A minibinder against a response regulator receiver protein

The starting design was an 81-residue minibinder modelled against a response regulator receiver protein from Myxococcia. Its third helix lay along an acidic helix of the target, and the loop that followed reached into a neighbouring hydrophobic patch. All structures and binding effects described here were computed, not measured.

Target sequence: MKSHRVLIVEDDLEIRESLLEILEDQGYEAVGAENGLEALDRLRGPGPQPCLIFLDLMMPRMDGRAFRQEQLRTPELASIPVVVISAFRDLTPIAQEMKAVGLLEKPFQLQEFVSITRRHCPEVTASH

Starting binder: DRRRRARRLLRRFRRLRLPFLRLVQQFKRRGRPPFRRFYRGVAEIVREHGVPIDDPDVFRRVARRFFAYVLFGGPDPFALQ

Folding the sequences together gives this model.
């Protein structure tokens, strides 16, 4: 059974809060981390594993590359899919090296962000 | 719940589609203003058009949704349903 939790790893407060709100409006449980260390703490903490991680590569304390290397090294975390977020250029080779399932180039369309989430996460249903 | 209330408020805001889209475009041209300034603009539009706001937390969430379109792209904040 897959969770409806999505992790956003992004150091910019305004970007992070806005993406969290979009996901929550779509019915997902959205969780934020402002750097790679906080992201690892969230992944090792209680609760279900996220169905998807959105990862910004440019972060001050632990960059996205370092986070992904540690995730891949950790068997219980390695299978969680990661979409890479990029601000400046085509990072296709880096995304392939990191085994990302997708790449979002800033500024991306919000429909793309929602579509990728739906592709990797369970459909959100209203009742039970 | 809050999601349901947010969607009801967004339906009320459909009458204000043009002012809200104009506000989003204005803020896109300014680079990256803080959410607080954008929030003030949304509140002004709502006040000018007499739309009641019952829950400030729900209102802030809807404003944040529109602000996502300032930071990112998309044709219509109302279409992401």
């Amino acid at each position: 059974m897959k969770s409806h939790r999505v992790l956003i790893v992004e150091d910019d407060l305004e970007i992070r809060e806005s993406l969290l709100e979009i996901l929550e409006d779509q019915g997902y449980e959205a969780v934020g981390a402002e750097n790679g260390l906080e992201a690892l703490d969230r992944l090792r903490g209680p609760g279900p594993q996220p169905c998807l991680i959105f990862l910004d590569l440019m972060m001050p304390r632990m960059d996205g590359r370092a986070f992904r290397q540690e995730q891949l090294r950790t068997p219980e975390l390695a299978s969680i899919p990661v979409v890479v977020i990029s601000a400046f250029r085509d990072l296709t080779p880096i995304a392939q090296e990191m085994k990302a399932v997708g790449l979002l180039e800033k500024p991306f369309q919000l429909q793309e962000f929602v579509s990728i989430t739906r592709r990797h996460c369970p459909e959100v249903t209203a009742s039970h | 719940d809050r999601r349901r209330r947010a969607r009801r408020l967004l339906r009320r805001f459909r009458r204000l589609r043009l002012p809200f889209l104009r506000l989003v475009q204005q803020f896109k041209r300014r680079g990256r203003p803080p959410f607080r300034r954008f929030y003030r603009g949304v509140a002004e539009i709502v006040r000018e058009h007499g739309v009641p706001i019952d829950d400030p937390d729900v209102f802030r969430r809807v404003a944040r949704r529109f602000f996502a379109y300032v930071l990112f792209g998309g044709p219509d904040p109302f279409a992401l349903q």

Binder arginines 32, 61, 64 and 65 formed salt bridges with the target's acidic side chains. Phe72 of the binder sat among target Ile15, Leu19, Phe108 and Leu110, while Gly73 and Gly74 made backbone hydrogen bonds to the target's Phe108 to Leu110 stretch. Each variant changed the binder and was compared with the parent sequence, meaning the best design up to that point.

The first variant changed Arg7 to Ile in the first helix, where the arginine had hydrogen-bonded to the backbone of target Asp25. It ranked lower, and no reliable binding pose emerged. An isoleucine side chain cannot donate a hydrogen bond, which may have contributed.

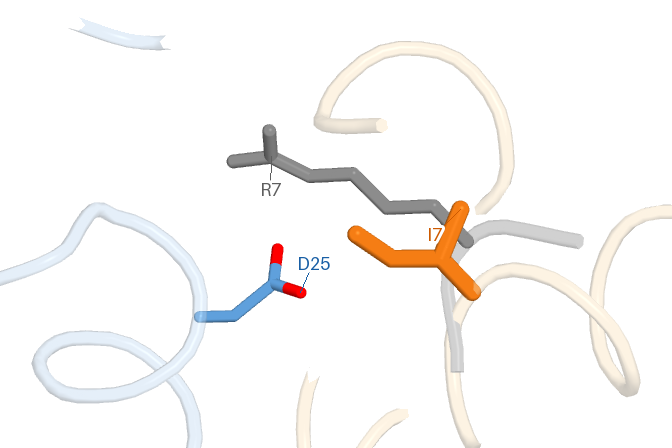
Arg7 to Ile near target Asp25, with the old side chain gray, the new one orange and target residues blue, as in all the close-ups. Only one of the repeated predictions is pictured each time, with dashes for its possible hydrogen bonds; the text goes by what most predictions agree on, which may be fewer bonds.

Arg61, in the third helix, lay against target Glu21 and formed salt bridges with Glu21 and Glu24. Changing Arg61 to His was predicted to weaken binding. The variant could not be placed with confidence; a shorter, mostly neutral histidine probably substituted poorly beside these carboxylates.

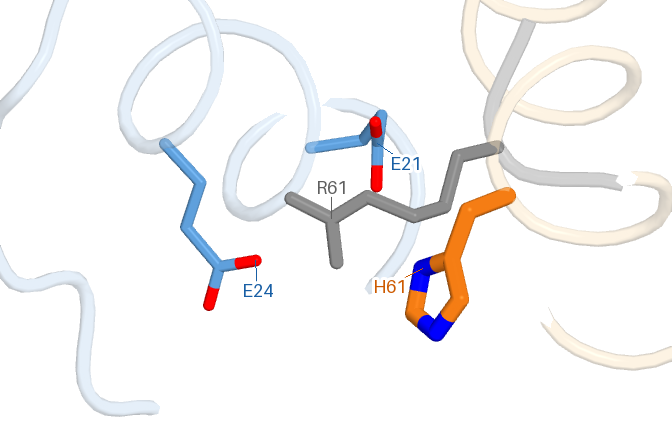
Arg61 to His, with target Glu21 and Glu24.

Further along that helix, Ala68 to Val enlarged a residue that rested on target Ile22. The variant came out behind in the prediction, with its pose uncertain. There may have been too little room between the helices for a branched side chain.

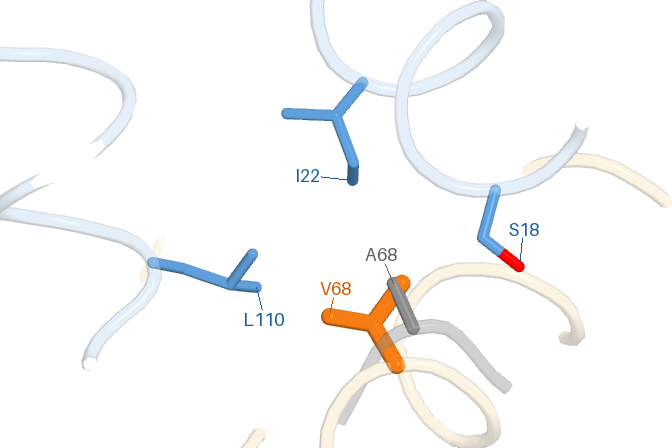
Ala68 to Val, with target Ser18, Ile22 and Leu110.

Arg64 to Tyr replaced a third-helix residue that paired with target Glu14 and lay across Glu17, Ser18 and Glu21. This change was predicted to stabilize the complex greatly, and the variant became the parent sequence. The tyrosine covered the same three residues without the salt bridge, while target Glu14 gained a salt bridge with binder Arg32 and contact with binder Phe35, losing its contact with Leu71. The ring apparently suited this helix surface, and another arginine could satisfy the charge.

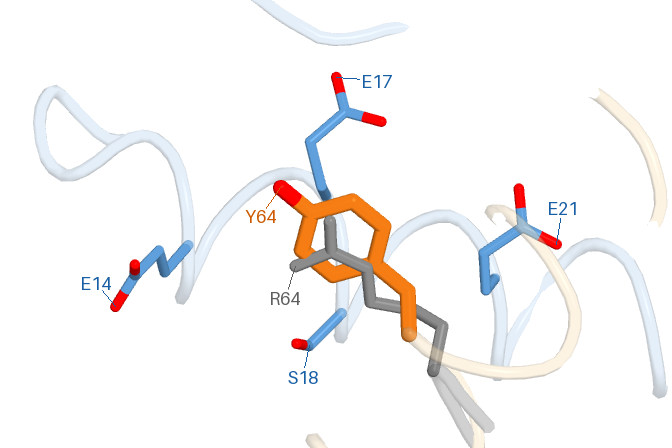
Arg64 to Tyr, with target Glu14, Glu17, Ser18 and Glu21.

One variant combined Arg37 to Glu, Val46 to Ala and Arg65 to Tyr. The first two residues, in the second helix, had no lasting target contact, whereas Arg65 leaned on and paired with target Asp25. The combination ranked higher and was carried forward. Tyr65 spread over target Glu21, Ile22 and Asp25, binder Arg14 took up the salt bridge to Asp25, and Tyr64 added contact with target Glu14 and a backbone hydrogen bond to Ser18. Binder Arg3 lost several contacts. Broader packing was a plausible benefit, but no single change could be credited.

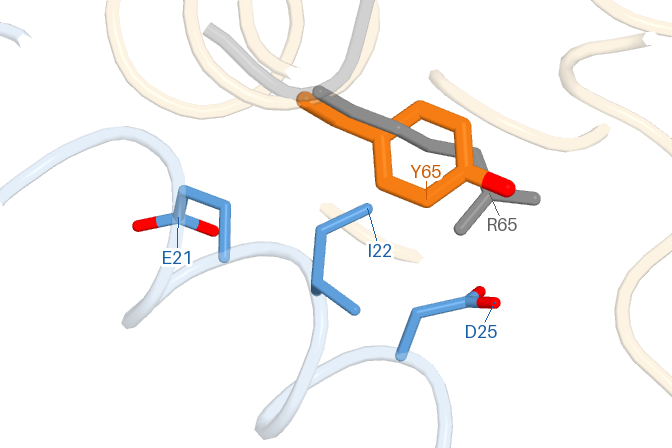
Arg65 to Tyr, with target Glu21, Ile22 and Asp25.

Phe35, in the second helix, touched target Glu14 and hydrogen-bonded to it through the backbone. Phe35 to His was predicted to destabilize the complex severely, and left no dependable pose. Since histidine keeps the same backbone, the larger, nonpolar ring probably mattered, either for packing or for the binder's own fold.

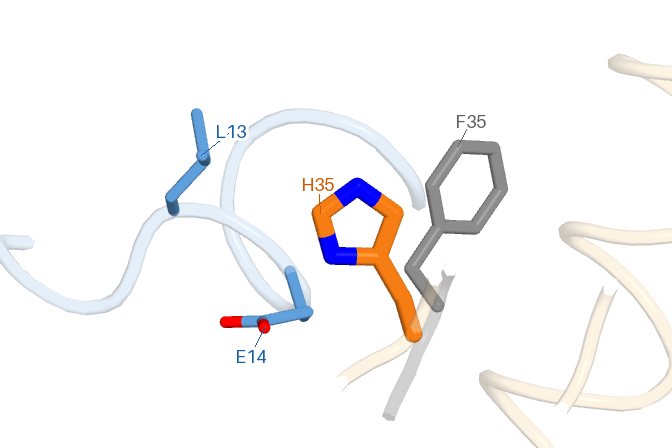
Phe35 to His, with target Leu13 and Glu14.

Tyr64 to Asp altered the residue now covering target Glu14, Glu17 and Ser18. The variant fell far behind in the prediction and could not be docked convincingly. Aspartate lacks the reach of both tyrosine and arginine, and its negative charge was likely repelled by the surrounding glutamates.

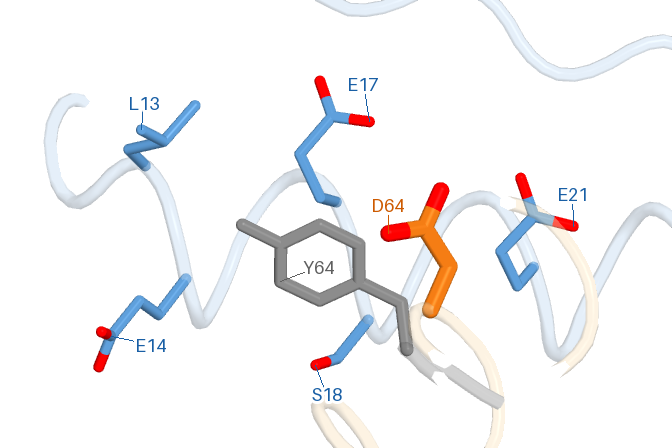
Tyr64 to Asp, laid onto the parent's pose, with target Leu13, Glu14, Glu17, Ser18 and Glu21.

In the loop after the third helix, Phe72 nestled against target Ile15, Leu19, Pro107, Phe108 and Leu110. Phe72 to Val ranked lower. Of these, valine reached only Phe108 and Leu110, and binder Gly73 lost its backbone hydrogen bonds to both. The ring seemed both to fill the patch and to hold the loop in register.

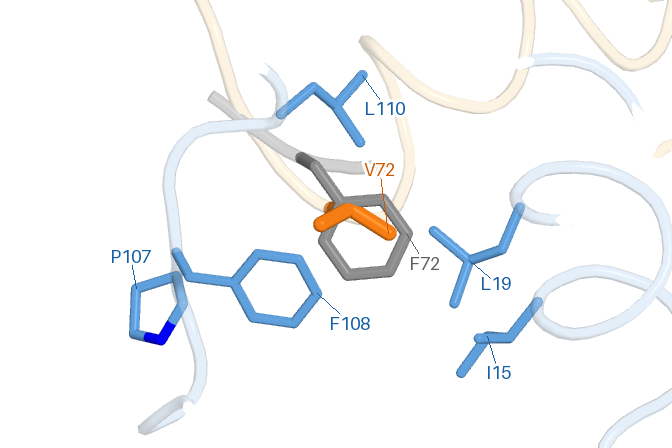
Phe72 to Val, with target Ile15, Leu19, Pro107, Phe108 and Leu110.

Tyr69 to Ile changed a third-helix residue in contact with target Ile22 and Leu110. Predicted binding weakened sharply. Isoleucine only grazed Leu110, and the hydrogen bond from binder Gly73 to target Phe108 disappeared, suggesting that hydrophobicity without the ring's reach was insufficient.

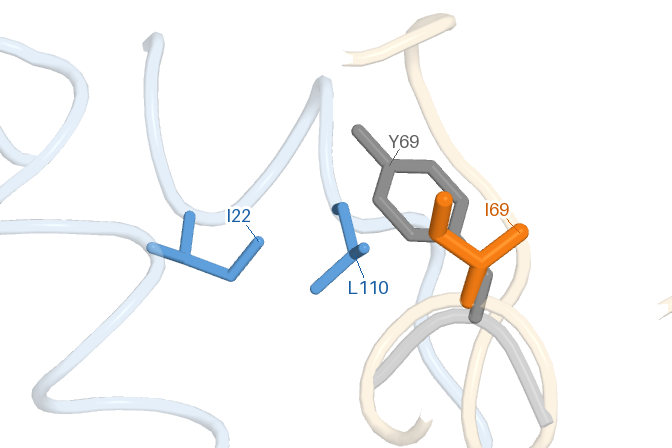
Tyr69 to Ile, with target Ile22 and Leu110.

Pro77 to Val changed a loop residue with no persistent target contact. The variant came out ahead in the prediction and became the parent sequence. Valine likewise stayed clear of the target, and the only gain was a distant contact between binder Arg3 and target Glu24. The contacts did not explain the result.

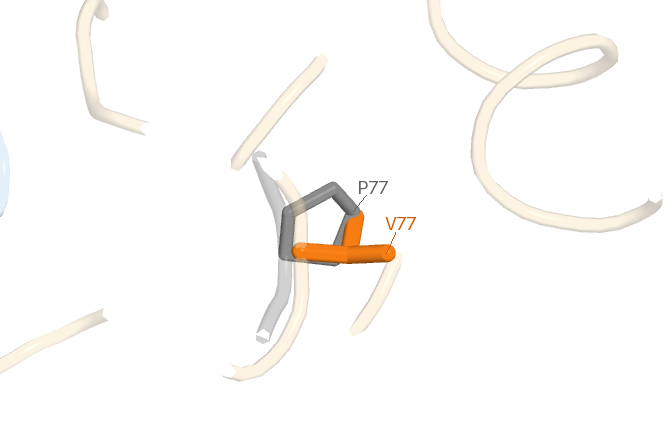
Pro77 to Val, with no target residue close enough to be drawn.

Lys28 to Arg, away from the interface, was combined with Tyr64 to Arg and Tyr65 to Arg, whose rings covered the target helix from Glu14 to Asp25. Together they were predicted to destabilize the complex greatly. The arginines recovered their salt bridges to target Glu14 and Asp25, but position 65 no longer touched Glu21 or Ile22, and binder Arg32 and Phe35 lost their salt bridge and packing, respectively, with Glu14. Though the changes were not separated, this agreed with the earlier preference for tyrosine at 64.

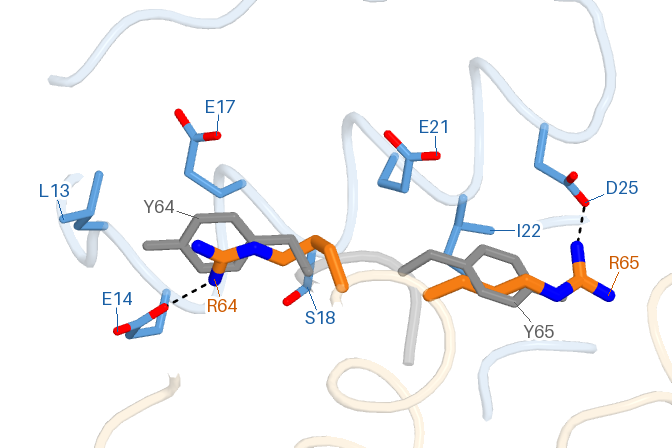
Tyr64 to Arg and Tyr65 to Arg, with target Leu13, Glu14, Glu17, Ser18, Glu21, Ile22 and Asp25.

Arg61 to Ser shortened the side chain that still lay against target Glu21 and paired with it. This variant ranked much lower. Serine made a hydrogen bond to Glu21, but the packing and salt bridge were gone, and binder Arg3, Phe72 and Gly73 each lost some contact. As with histidine, the position appeared to need arginine's length and charge.

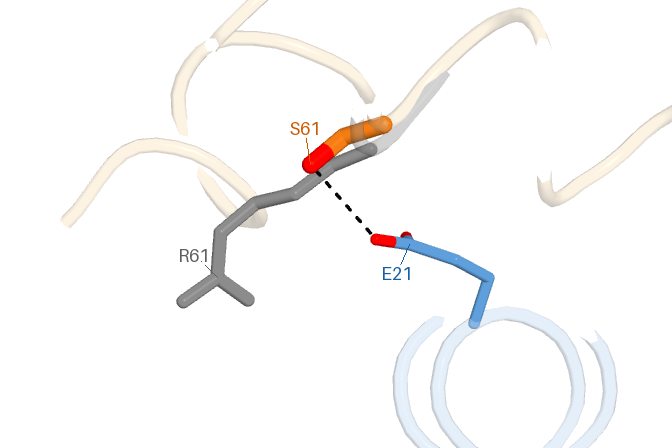
Arg61 to Ser, with target Glu21.

Phe72 to Tyr added a hydroxyl to the ring in the target's hydrophobic patch. Binding was predicted to weaken. Tyrosine kept the other contacts but lost target Pro107, perhaps because the hydroxyl was hard to accommodate. With the valine result, this suggested a site closely matched to phenylalanine.

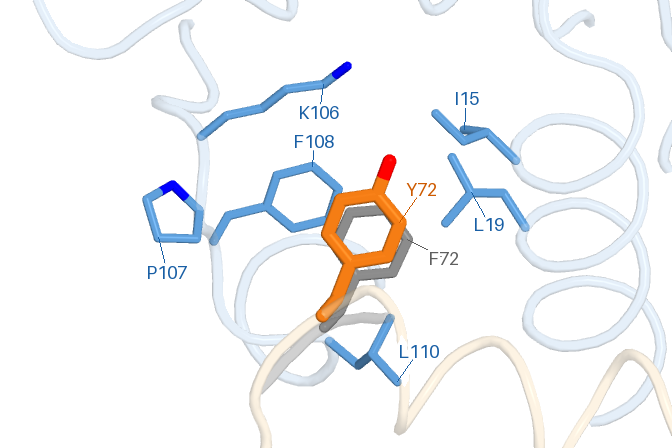
Phe72 to Tyr, with target Ile15, Leu19, Lys106, Pro107, Phe108 and Leu110.

Asp1 to Ser, Leu18 to Gln and Asp57 to Glu were made together, at positions without regular target contact. The variant ranked about level with the parent sequence, which was retained. None of the new residues engaged the target either, consistent with the unchanged standing.

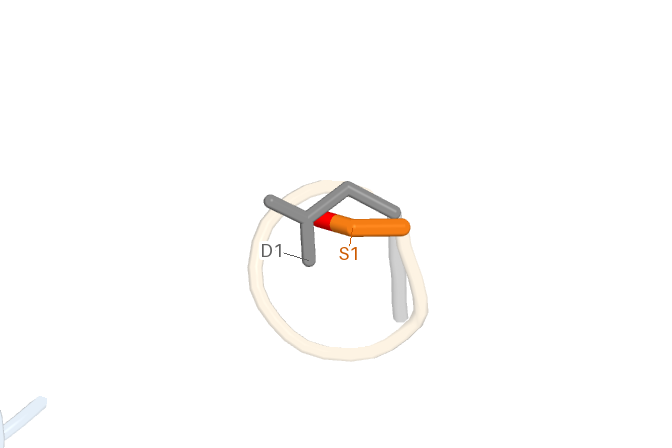
Asp1 to Ser, with no target residue near enough to be drawn.

Arg7, which by now only brushed target Glu24, was changed to Phe. The variant came out far behind in the prediction. Phenylalanine found no stable contact, the binder shifted, and binder Arg3, Tyr64 and Phe72 lost interactions with target Glu24, Glu14 and Pro107, respectively. So slight an original contact hardly explained this, although both hydrophobic replacements removed a positive charge near an acidic surface.

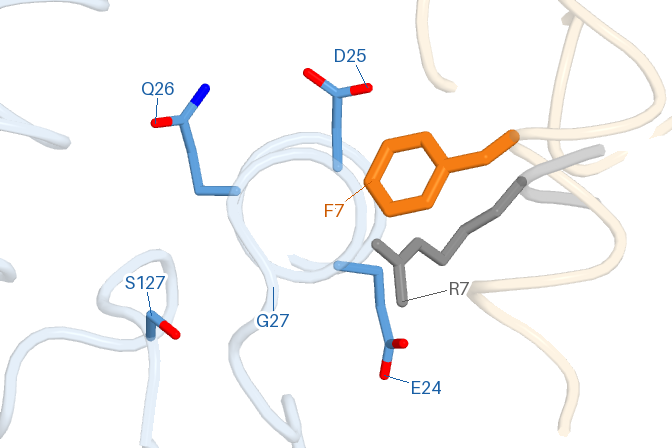
Arg7 to Phe, with target Glu24, Asp25, Gln26, Gly27 and Ser127.

Another variant joined Phe72 to Val, Gly74 to Thr and Gln81 to Glu. Phe72 had filled the hydrophobic patch, while the backbone of Gly74 hydrogen-bonded to target Gln109 and that of Gln81 to Gln111 and Arg118. The set was predicted to weaken binding greatly and yielded no trustworthy pose. Valine at 72 had been unfavorable alone, but each change's share here was unknown.

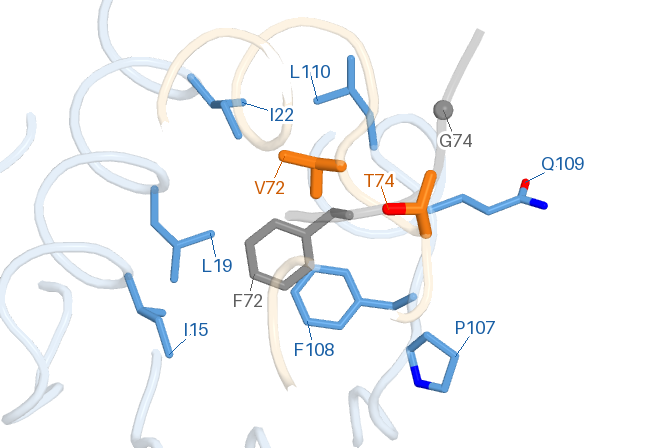
Phe72 to Val and Gly74 to Thr, with target Ile15, Leu19, Ile22, Pro107, Phe108, Gln109 and Leu110.

Gly74 to Met, made alone, put a side chain on the loop residue bonded to target Gln109. It ranked lower. Methionine scarcely met Gln109, the Gly74 hydrogen bond was lost, and so were those from binder Gly73 to target Leu110 and from Gln81 to Arg118. The loop may have needed a backbone shape that glycine adopts most easily.

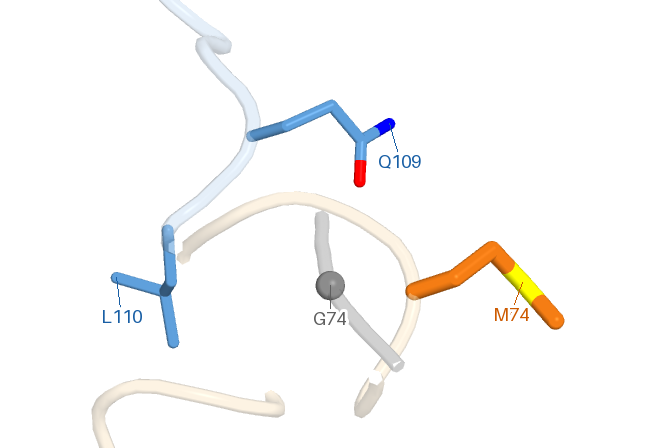
Gly74 to Met, with target Gln109 and Leu110.

Arg32 to Ser replaced a loop residue that formed salt bridges with target Asp12 and Glu14. The change was predicted to destabilize the complex. Serine kept no steady hold on the target, and new contacts from binder Arg3 to target Tyr28 and Glu29 evidently did not make up for the lost charge pairing.

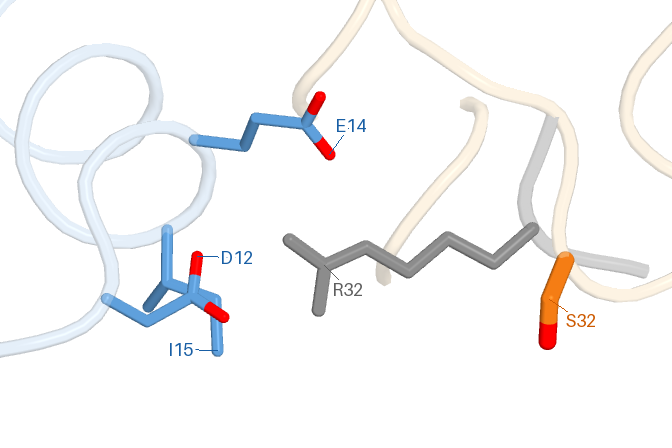
Arg32 to Ser, with target Asp12, Glu14 and Ile15.

Arg7 to His, Ala68 to Asn and Gly73 to Ser were tried together. Arg7 had lightly touched target Glu24, Ala68 fitted against Ser18, Ile22 and Leu110, and Gly73 paired with the backbone of Phe108 and Leu110. The variant ranked far lower, with no well-defined pose. Crowding at 68 or a disturbed loop at 73 was plausible, but the effects could not be separated.

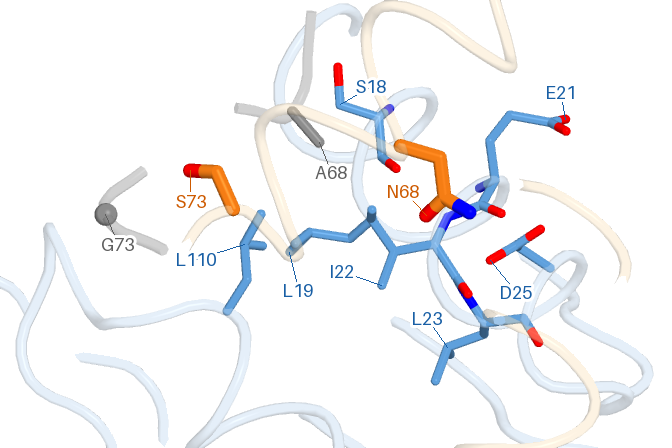
Ala68 to Asn and Gly73 to Ser, laid onto the parent's pose, with target Ser18, Leu19, Glu21, Ile22, Leu23, Asp25 and Leu110.

The best design overall carried Arg37 to Glu, Val46 to Ala, Arg64 to Tyr, Arg65 to Tyr and Pro77 to Val. It ranked far higher than the starting design, and its interface was predicted with confidence.

Final binder: DRRRRARRLLRRFRRLRLPFLRLVQQFKRRGRPPFREFYRGVAEIAREHGVPIDDPDVFRRVAYYFFAYVLFGGPDVFALQ

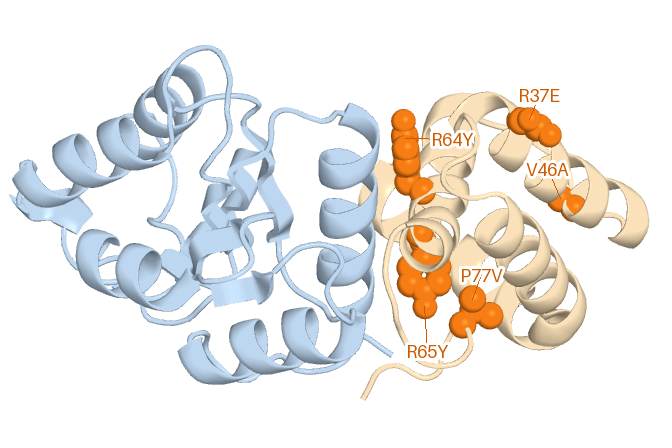
The final complex, with the target pale blue, the binder pale orange and side chains that differ from the start as orange spheres.

Against this target, the predictions favored aromatic packing along the acidic helix, with charge pairing around it. On the binder, that meant tyrosine at 64 and, less certainly, at 65, with arginines at 32 for target Asp12 and Glu14 and at 61 for Glu21. They also favored keeping Arg7, Phe35 beside target Glu14, and a small alanine at 68 against Ile22. The hydrophobic patch was best served by Tyr69 and Phe72, followed by glycine at 74 and probably 73 for backbone hydrogen bonds to target Phe108, Gln109 and Leu110. The changes to avoid were an acid at 64, shorter or neutral replacements for these arginines, smaller side chains in place of the rings, a hydroxyl on Phe72, and added bulk at 68 or 74.